Researcher: The surface our nanobody is to cover is a patch of helices, loops and a little strand on a WLM domain-containing protein from Triticinae. Numbering runs sequentially along each chain, not by an antibody scheme.

Target: MEVGDLHKVWEIRALKRKPEEPAARALLNRVAKQVQPIMRRRKWRVKVLSEFSPKNPRLLGLNVNRGVEVKLRLRRDGRDLDFIPYEEVLDTMLHELAHNARGPHDAQFYKLWDELRKTELIL

Starting nanobody: QVQLVESGGGLVQAGGSLRLSCAVSGRTSRLYPMGWFRQAPGKEREFVAGITPLSGNTYVADSAKGRFTISRDNAKNSVYLQMDSLKPEDTALYYCAATLHPSYIGEERPGAYIYWGQGTQVTVSS

Structure prediction before any mutation:
Amino acid sequence: MEVGDLHKVWEIRALKRKPEEPAARALLNRVAKQVQPIMRRRKWRVKVLSEFSPKNPRLLGLNVNRGVEVKLRLRRDGRDLDFIPYEEVLDTMLHELAHNARGPHDAQFYKLWDELRKTELIL
Amino acid sequence: QVQLVESGGGLVQAGGSLRLSCAVSGRTSRLYPMGWFRQAPGKEREFVAGITPLSGNTYVADSAKGRFTISRDNAKNSVYLQMDSLKPEDTALYYCAATLHPSYIGEERPGAYIYWGQGTQVTVSS
Repeated sequence: MEVGDLHKVWEIRALKRKPEEPAARALLNRVAKQVQPIMRRRKWRVKVLSEFSPKNPRLLGLNVNRGVEVKLRLRRDGRDLDFIPYEEVLDTMLHELAHNARGPHDAQFYKLWDELRKTELIL
Repeated sequence: QVQLVESGGGLVQAGGSLRLSCAVSGRTSRLYPMGWFRQAPGKEREFVAGITPLSGNTYVADSAKGRFTISRDNAKNSVYLQMDSLKPEDTALYYCAATLHPSYIGEERPGAYIYWGQGTQVTVSS
């Protein structure tokens, strides 16, 4: 039987046109590995975990259709070699994963996200 | 629990400057995105500026852009609002706040913030 934990994030895509693409891919892989246990426990899946560089410089993450694709900004806007610290990228990932269970930003969403942060960010 | 305590408010003449401080304490406090809000009498709370926890990326509201600067010193567990070129319309109670909304720099909705300070009064005379 294929172990489900190997399928929780099915594909990783870094932006090929950006410099240091291997570093971006490694960052996404690190995120995917770290969130694997919580995703398995909660039965969440992400088809594609991808880097994006949206025109809106304020946007850091997006969850498309509850896990069809999770998009993360990995670099500061306009500074392609300046990677966002791992812990911020991970926190954005945890926020987007909470959307697999909760769409609106209500008290239950924040409680879920805070539980995820305590588990994953302060090791 | 995260606790926030503002200081540095006061009376200042138009054109002057003030630096507000927000002492942040509590478990994981350094990992919360932070913002400054203000509330003039009879008005709703209004976003002033926001800052990310580690990278220090900032966003400042249009009404304060070019005049106010938000900064963060994680070694001192503090967030600051440097206010320059103050105007009488900047008179308000200023709050710092912590949010759990990391997907967007400078979350402007007060309802997205879960920890709030008590506020520090800024009064700008003409």

Modeller: All structures and binding changes here are computed predictions, not measurements.

Researcher: What about L to I at position 31 in CDR1, with S to V at position 55 in CDR2?

Modeller: The pair is predicted to weaken binding. Neither the start nor this variant has a reliable placement on the target, so the comparison is uncertain and contacts cannot explain it. The start remains the working design.

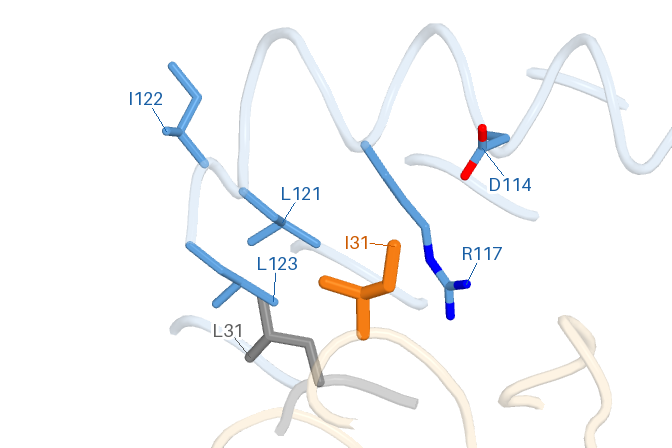
L to I at position 31 near target R117, L121 and I122, with the old side chain gray, the new one orange and target residues blue. Here and below, any dashes link polar atoms that lie close in one sampled model; the description keeps to bonds found in a majority of the models.

Researcher: And L to S at position 100, in CDR3?

Modeller: That is predicted to strengthen binding. The nanobody now settles into a defined position, with S100 against target W113. A small side chain may let the loop approach where leucine would crowd it. This becomes the working design.

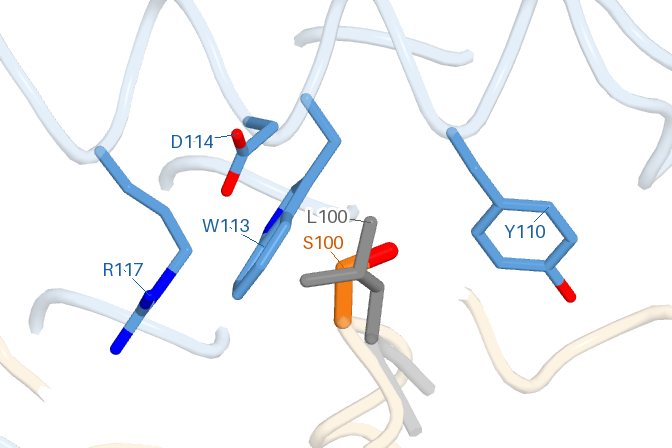
L to S at position 100, with target Y110, W113, D114 and R117.

Researcher: What does L to Q at position 54, in CDR2, do?

Modeller: Predicted binding weakens sharply. L54 rests on target P85 and E88, and its backbone hydrogen-bonds to E88. With glutamine, no dependable arrangement emerges. A polar amide is probably a poor substitute for leucine against the nonpolar proline ring. Leucine stays.

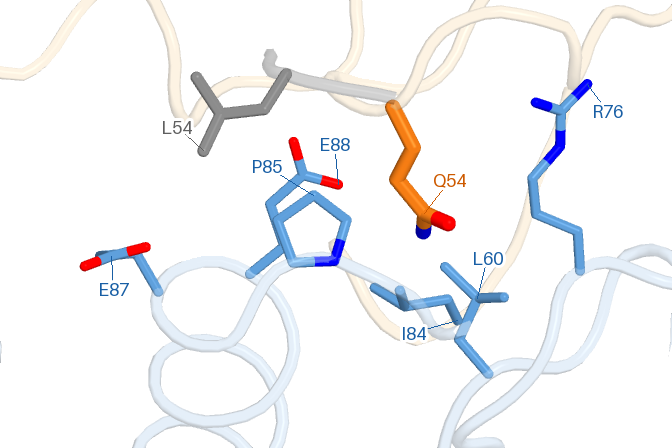
L to Q at position 54, with target P85, E87 and E88.

Researcher: How does P to E at position 102, in CDR3, fare?

Modeller: It is predicted to weaken binding greatly, and the complex becomes uncertain. P102 nestles among target D91, T92, H95 and W113. Glutamate gives up the rigid ring and brings negative charge near D91, and either could be costly. Proline is kept.

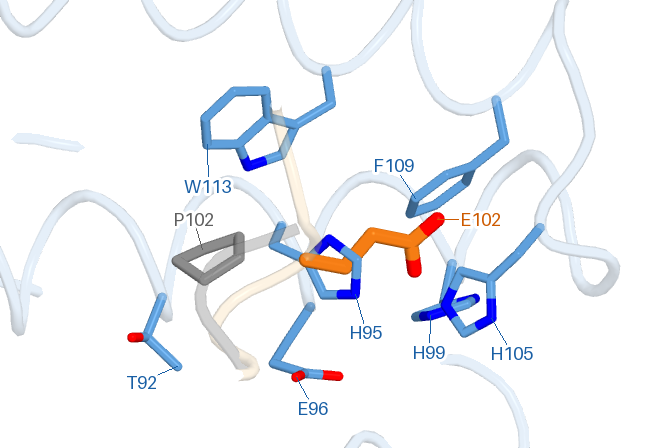
P to E at position 102, overlaid on the earlier design's pose, with target T92, H95 and W113.

Researcher: Suppose CDR3 takes H to V at position 101 and S to M at position 103?

Modeller: Binding is predicted to weaken a great deal, with no trustworthy placement left. H101 lies against target H95 and Y110 and hydrogen-bonds to H95. S103 pairs its backbone with target L60 and G61 and hydrogen-bonds to E96. Neither replacement side chain can donate such bonds, though the blame cannot be divided. Both are dropped.

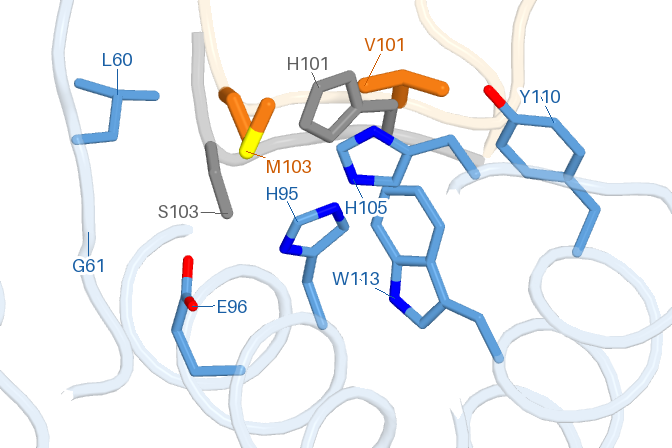
H to V at position 101 and S to M at position 103, with target G61, H95, E96 and Y110.

Researcher: What about T to S at position 52, in CDR2?

Modeller: This too is predicted to weaken binding severely. T52 only grazes target E88, so its contacts do not explain why the serine variant finds no clear position. The lost methyl group might help shape the loop. Threonine stays.

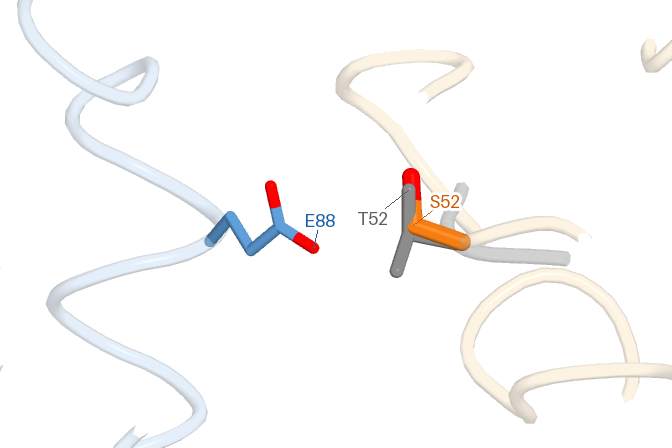
T to S at position 52, with target E88.

Researcher: And S to A at position 55 in CDR2, with G to P at position 106 in CDR3?

Modeller: Together they are predicted to weaken binding drastically, leaving the complex unresolved. The S55 backbone hydrogen-bonds to target R76 and E88, and its hydroxyl to E88. The G106 backbone bonds to target R58. Alanine lacks the hydroxyl, while proline restricts the backbone and removes its amide hydrogen. Either might be responsible, and neither is retained.

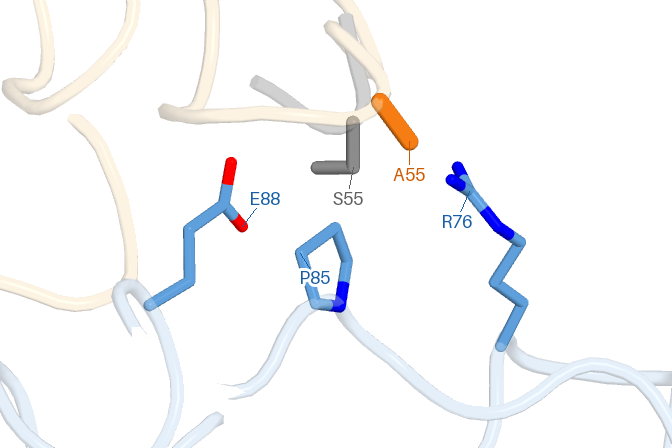
S to A at position 55, overlaid on the earlier design's pose, with target R76, P85 and E88.

Researcher: What happens in CDR1 with T to G at position 28 and L to I at position 31?

Modeller: The variant is predicted to strengthen binding. T28 touches target I122, whereas glycine has no lasting partner. L31 meets target L121 and bonds through its backbone to R117, while isoleucine leans on E87 instead. Binder Y32 gains a hydrogen bond to target K118, and binder I114 reaches target K111. The loop may be reseating itself, but neither mutation is isolated. Both enter the working design.

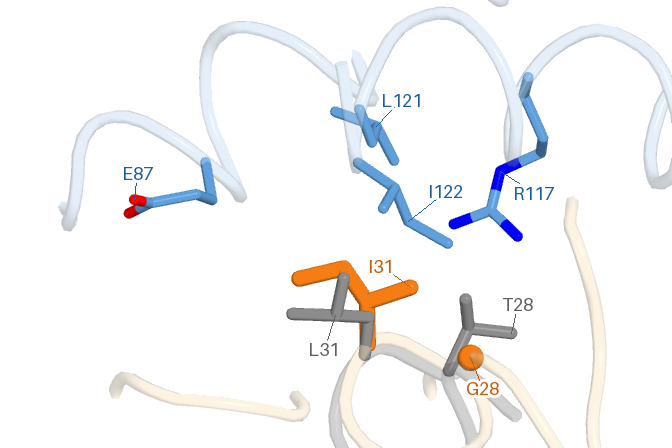
T to G at position 28 and L to I at position 31, with target E87, R117, L121 and I122.

Researcher: How about Y to F at position 115, in CDR3?

Modeller: Weaker binding is predicted. Y115 hydrogen-bonds to target D114 and K118, and phenylalanine, lacking the hydroxyl, keeps no consistent contact. Binder Y32 loses its hold on the same residues, apparently outweighing gains at binder S100 and H101. Tyrosine is kept.

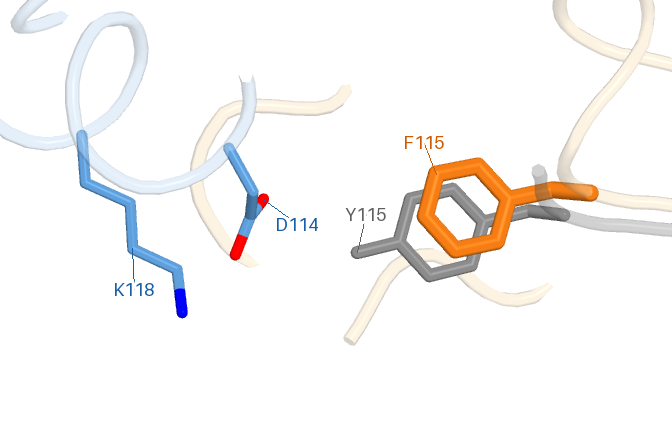
Y to F at position 115, with target D114 and K118.

Researcher: And P to W at position 102 with Y to R at position 104, both in CDR3?

Modeller: They are predicted to weaken binding substantially. Tryptophan only brushes target L60 and H95, losing proline's fit against D91 and T92. Y104 lies along target R58 and L59, whereas arginine keeps only R58 and sets positive charge beside positive charge. Bulk and repulsion are both plausible causes, and the working design is unchanged.

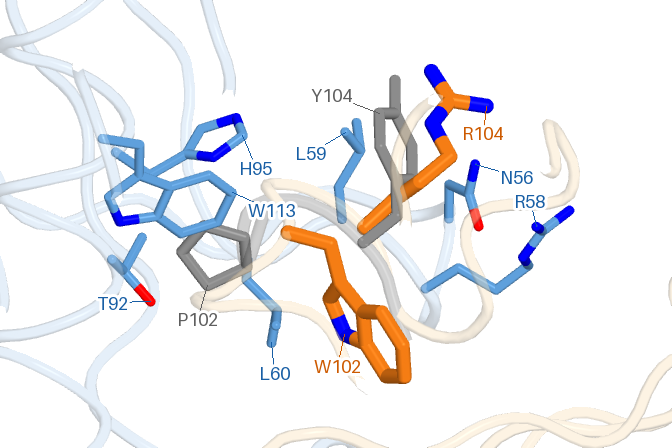
P to W at position 102 and Y to R at position 104, with target R58, L59, T92 and H95.

Researcher: What does I to V at position 114, in CDR3, give?

Modeller: It is predicted to weaken binding. Binder I114 spans target Y110, K111 and D114, but the shorter valine reaches only Y110. Binder Y32 also loses its bond to target K118. Isoleucine's extra carbon seems useful in this arrangement, and it stays.

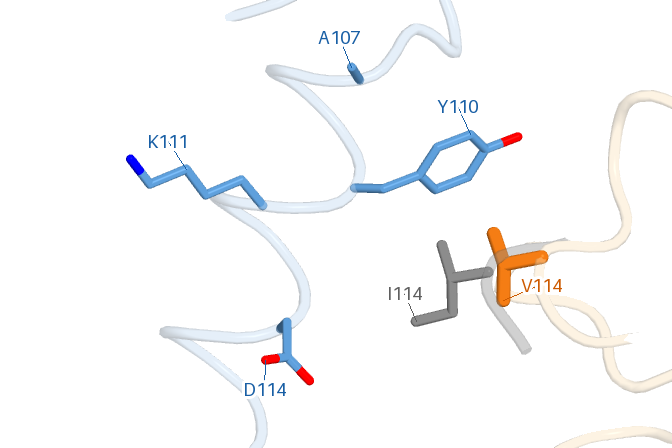
I to V at position 114, with target Y110, K111 and D114.

Researcher: And I to L at position 105, also in CDR3?

Modeller: Predicted binding weakens. Leucine preserves the backbone hydrogen bonds and side-chain contact with target R58 but no longer touches L60, and other contacts shift. Isoleucine's branching close to the backbone probably fits this loop better, so it remains.

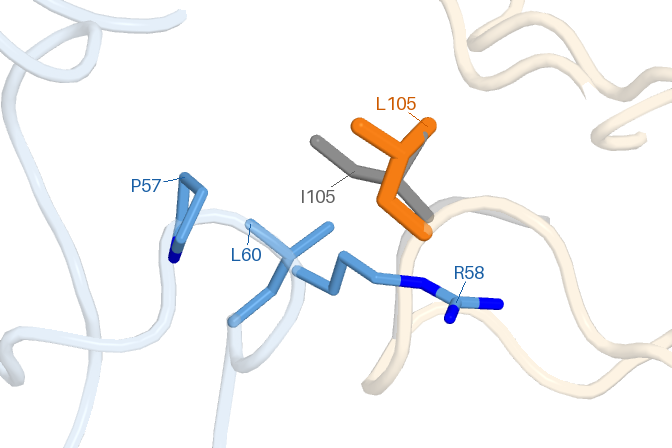
I to L at position 105, with target P57, R58 and L60.

Researcher: What about Y to F at position 104 with I to R at position 114, in CDR3?

Modeller: The combination is predicted to weaken binding. Phenylalanine keeps tyrosine's contacts with target R58 and L59. Arginine forms a salt bridge with target D114 but gives up Y110 and K111, and binder Y32 loses its hydrogen bonds. The salt bridge may not repay those losses, although the two mutations cannot be separated. Neither is carried forward.

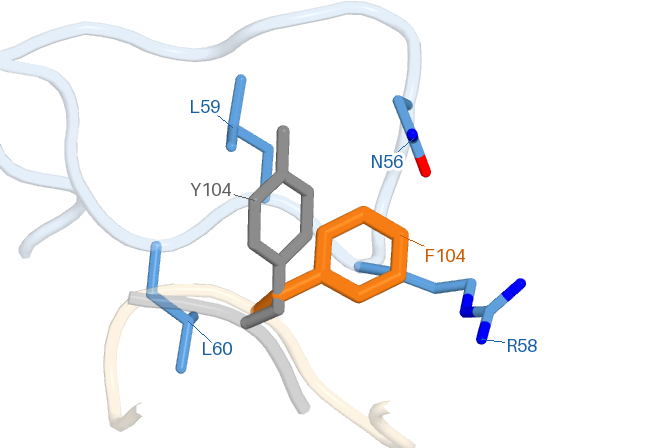
Y to F at position 104, with target N56, R58, L59 and L60.

Researcher: And Y to F at position 32 in CDR1, with T to S at position 99 in CDR3?

Modeller: These are predicted to strengthen binding. Y32 hydrogen-bonds to target D114 and K118, whereas F32 lies against W113 and R117. S99 just reaches W113, where threonine has no regular contact. Binder I31 gains target L123, binder Y59 bonds to target R58, and the S100 backbone bonds to target H95 as binder H101 loses its bond there. Better nonpolar contact may outweigh the lost bonds, but the credit belongs to the pair. Both join the working design.

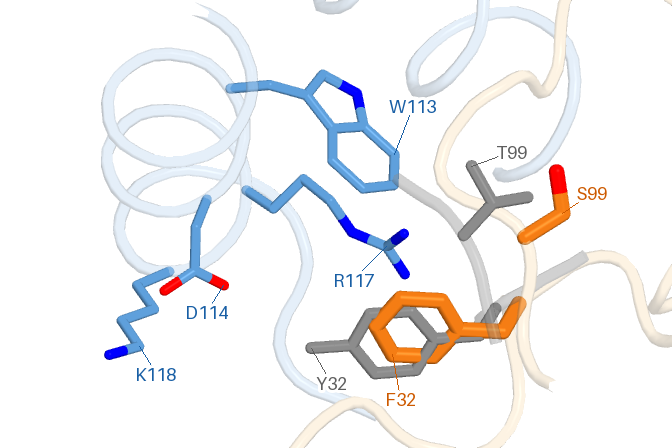
Y to F at position 32 and T to S at position 99, with target W113, D114, R117 and K118.

Researcher: What does I to V at position 114 do in this background?

Modeller: Predicted binding is essentially unchanged. Isoleucine now touches only target Y110, which valine also reaches, so the extra carbon seems to matter only when K111 and D114 are within range. Isoleucine is kept.

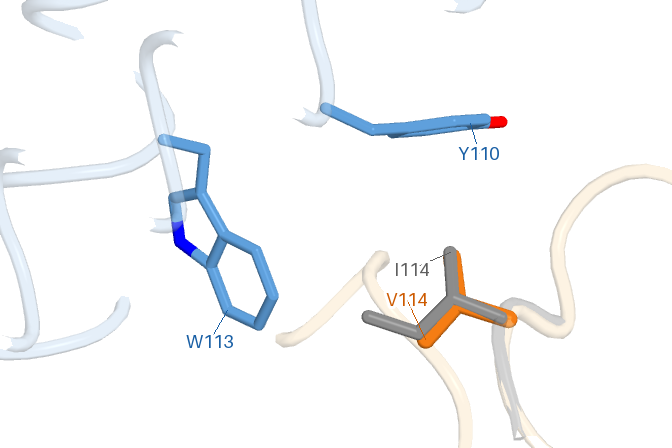
I to V at position 114, with target Y110 and W113.

Researcher: Which design comes out best overall?

Modeller: The one carrying G28, I31, F32, S99 and S100. It is predicted to bind far more strongly than the start, with moderate confidence in the interface.

Final nanobody: QVQLVESGGGLVQAGGSLRLSCAVSGRGSRIFPMGWFRQAPGKEREFVAGITPLSGNTYVADSAKGRFTISRDNAKNSVYLQMDSLKPEDTALYYCAASSHPSYIGEERPGAYIYWGQGTQVTVSS

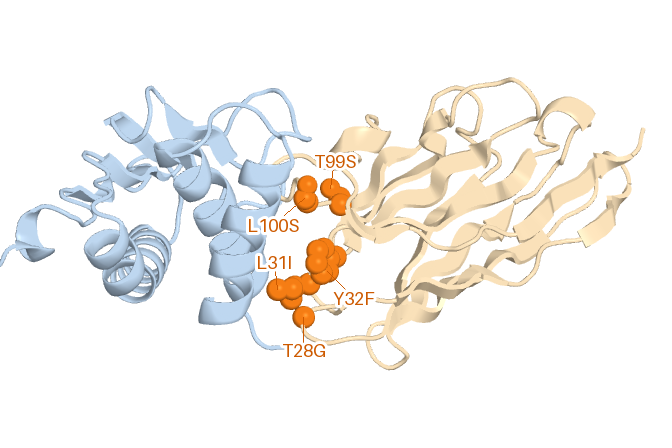
The whole final complex, with the target pale blue, the binder pale orange and side chains that differ from the start as orange spheres.

Researcher: So what does this target want from a binder?

Modeller: The predictions favor a closely fitted CDR3: small S100 by target Y110 and W113, H101 against H95, compact P102 among D91, T92, H95 and W113, and S103 bonding to E96. Aromatic Y104, branched I105 and flexible G106 follow the target loop around R58.

In CDR2 they favor keeping T52, nonpolar L54 on target P85 and the S55 hydroxyl at target E88. In CDR1 they favor hydrophobic I31 by target L121 and L123 and F32 on W113 and R117, with the G28 backbone pairing with L123.

They argue against charge or bulk at binder position 102, positive charge beside target R58, and a polar side chain at binder position 54. Even conservative swaps at binder positions 52, 105 and 115 are predicted to weaken binding.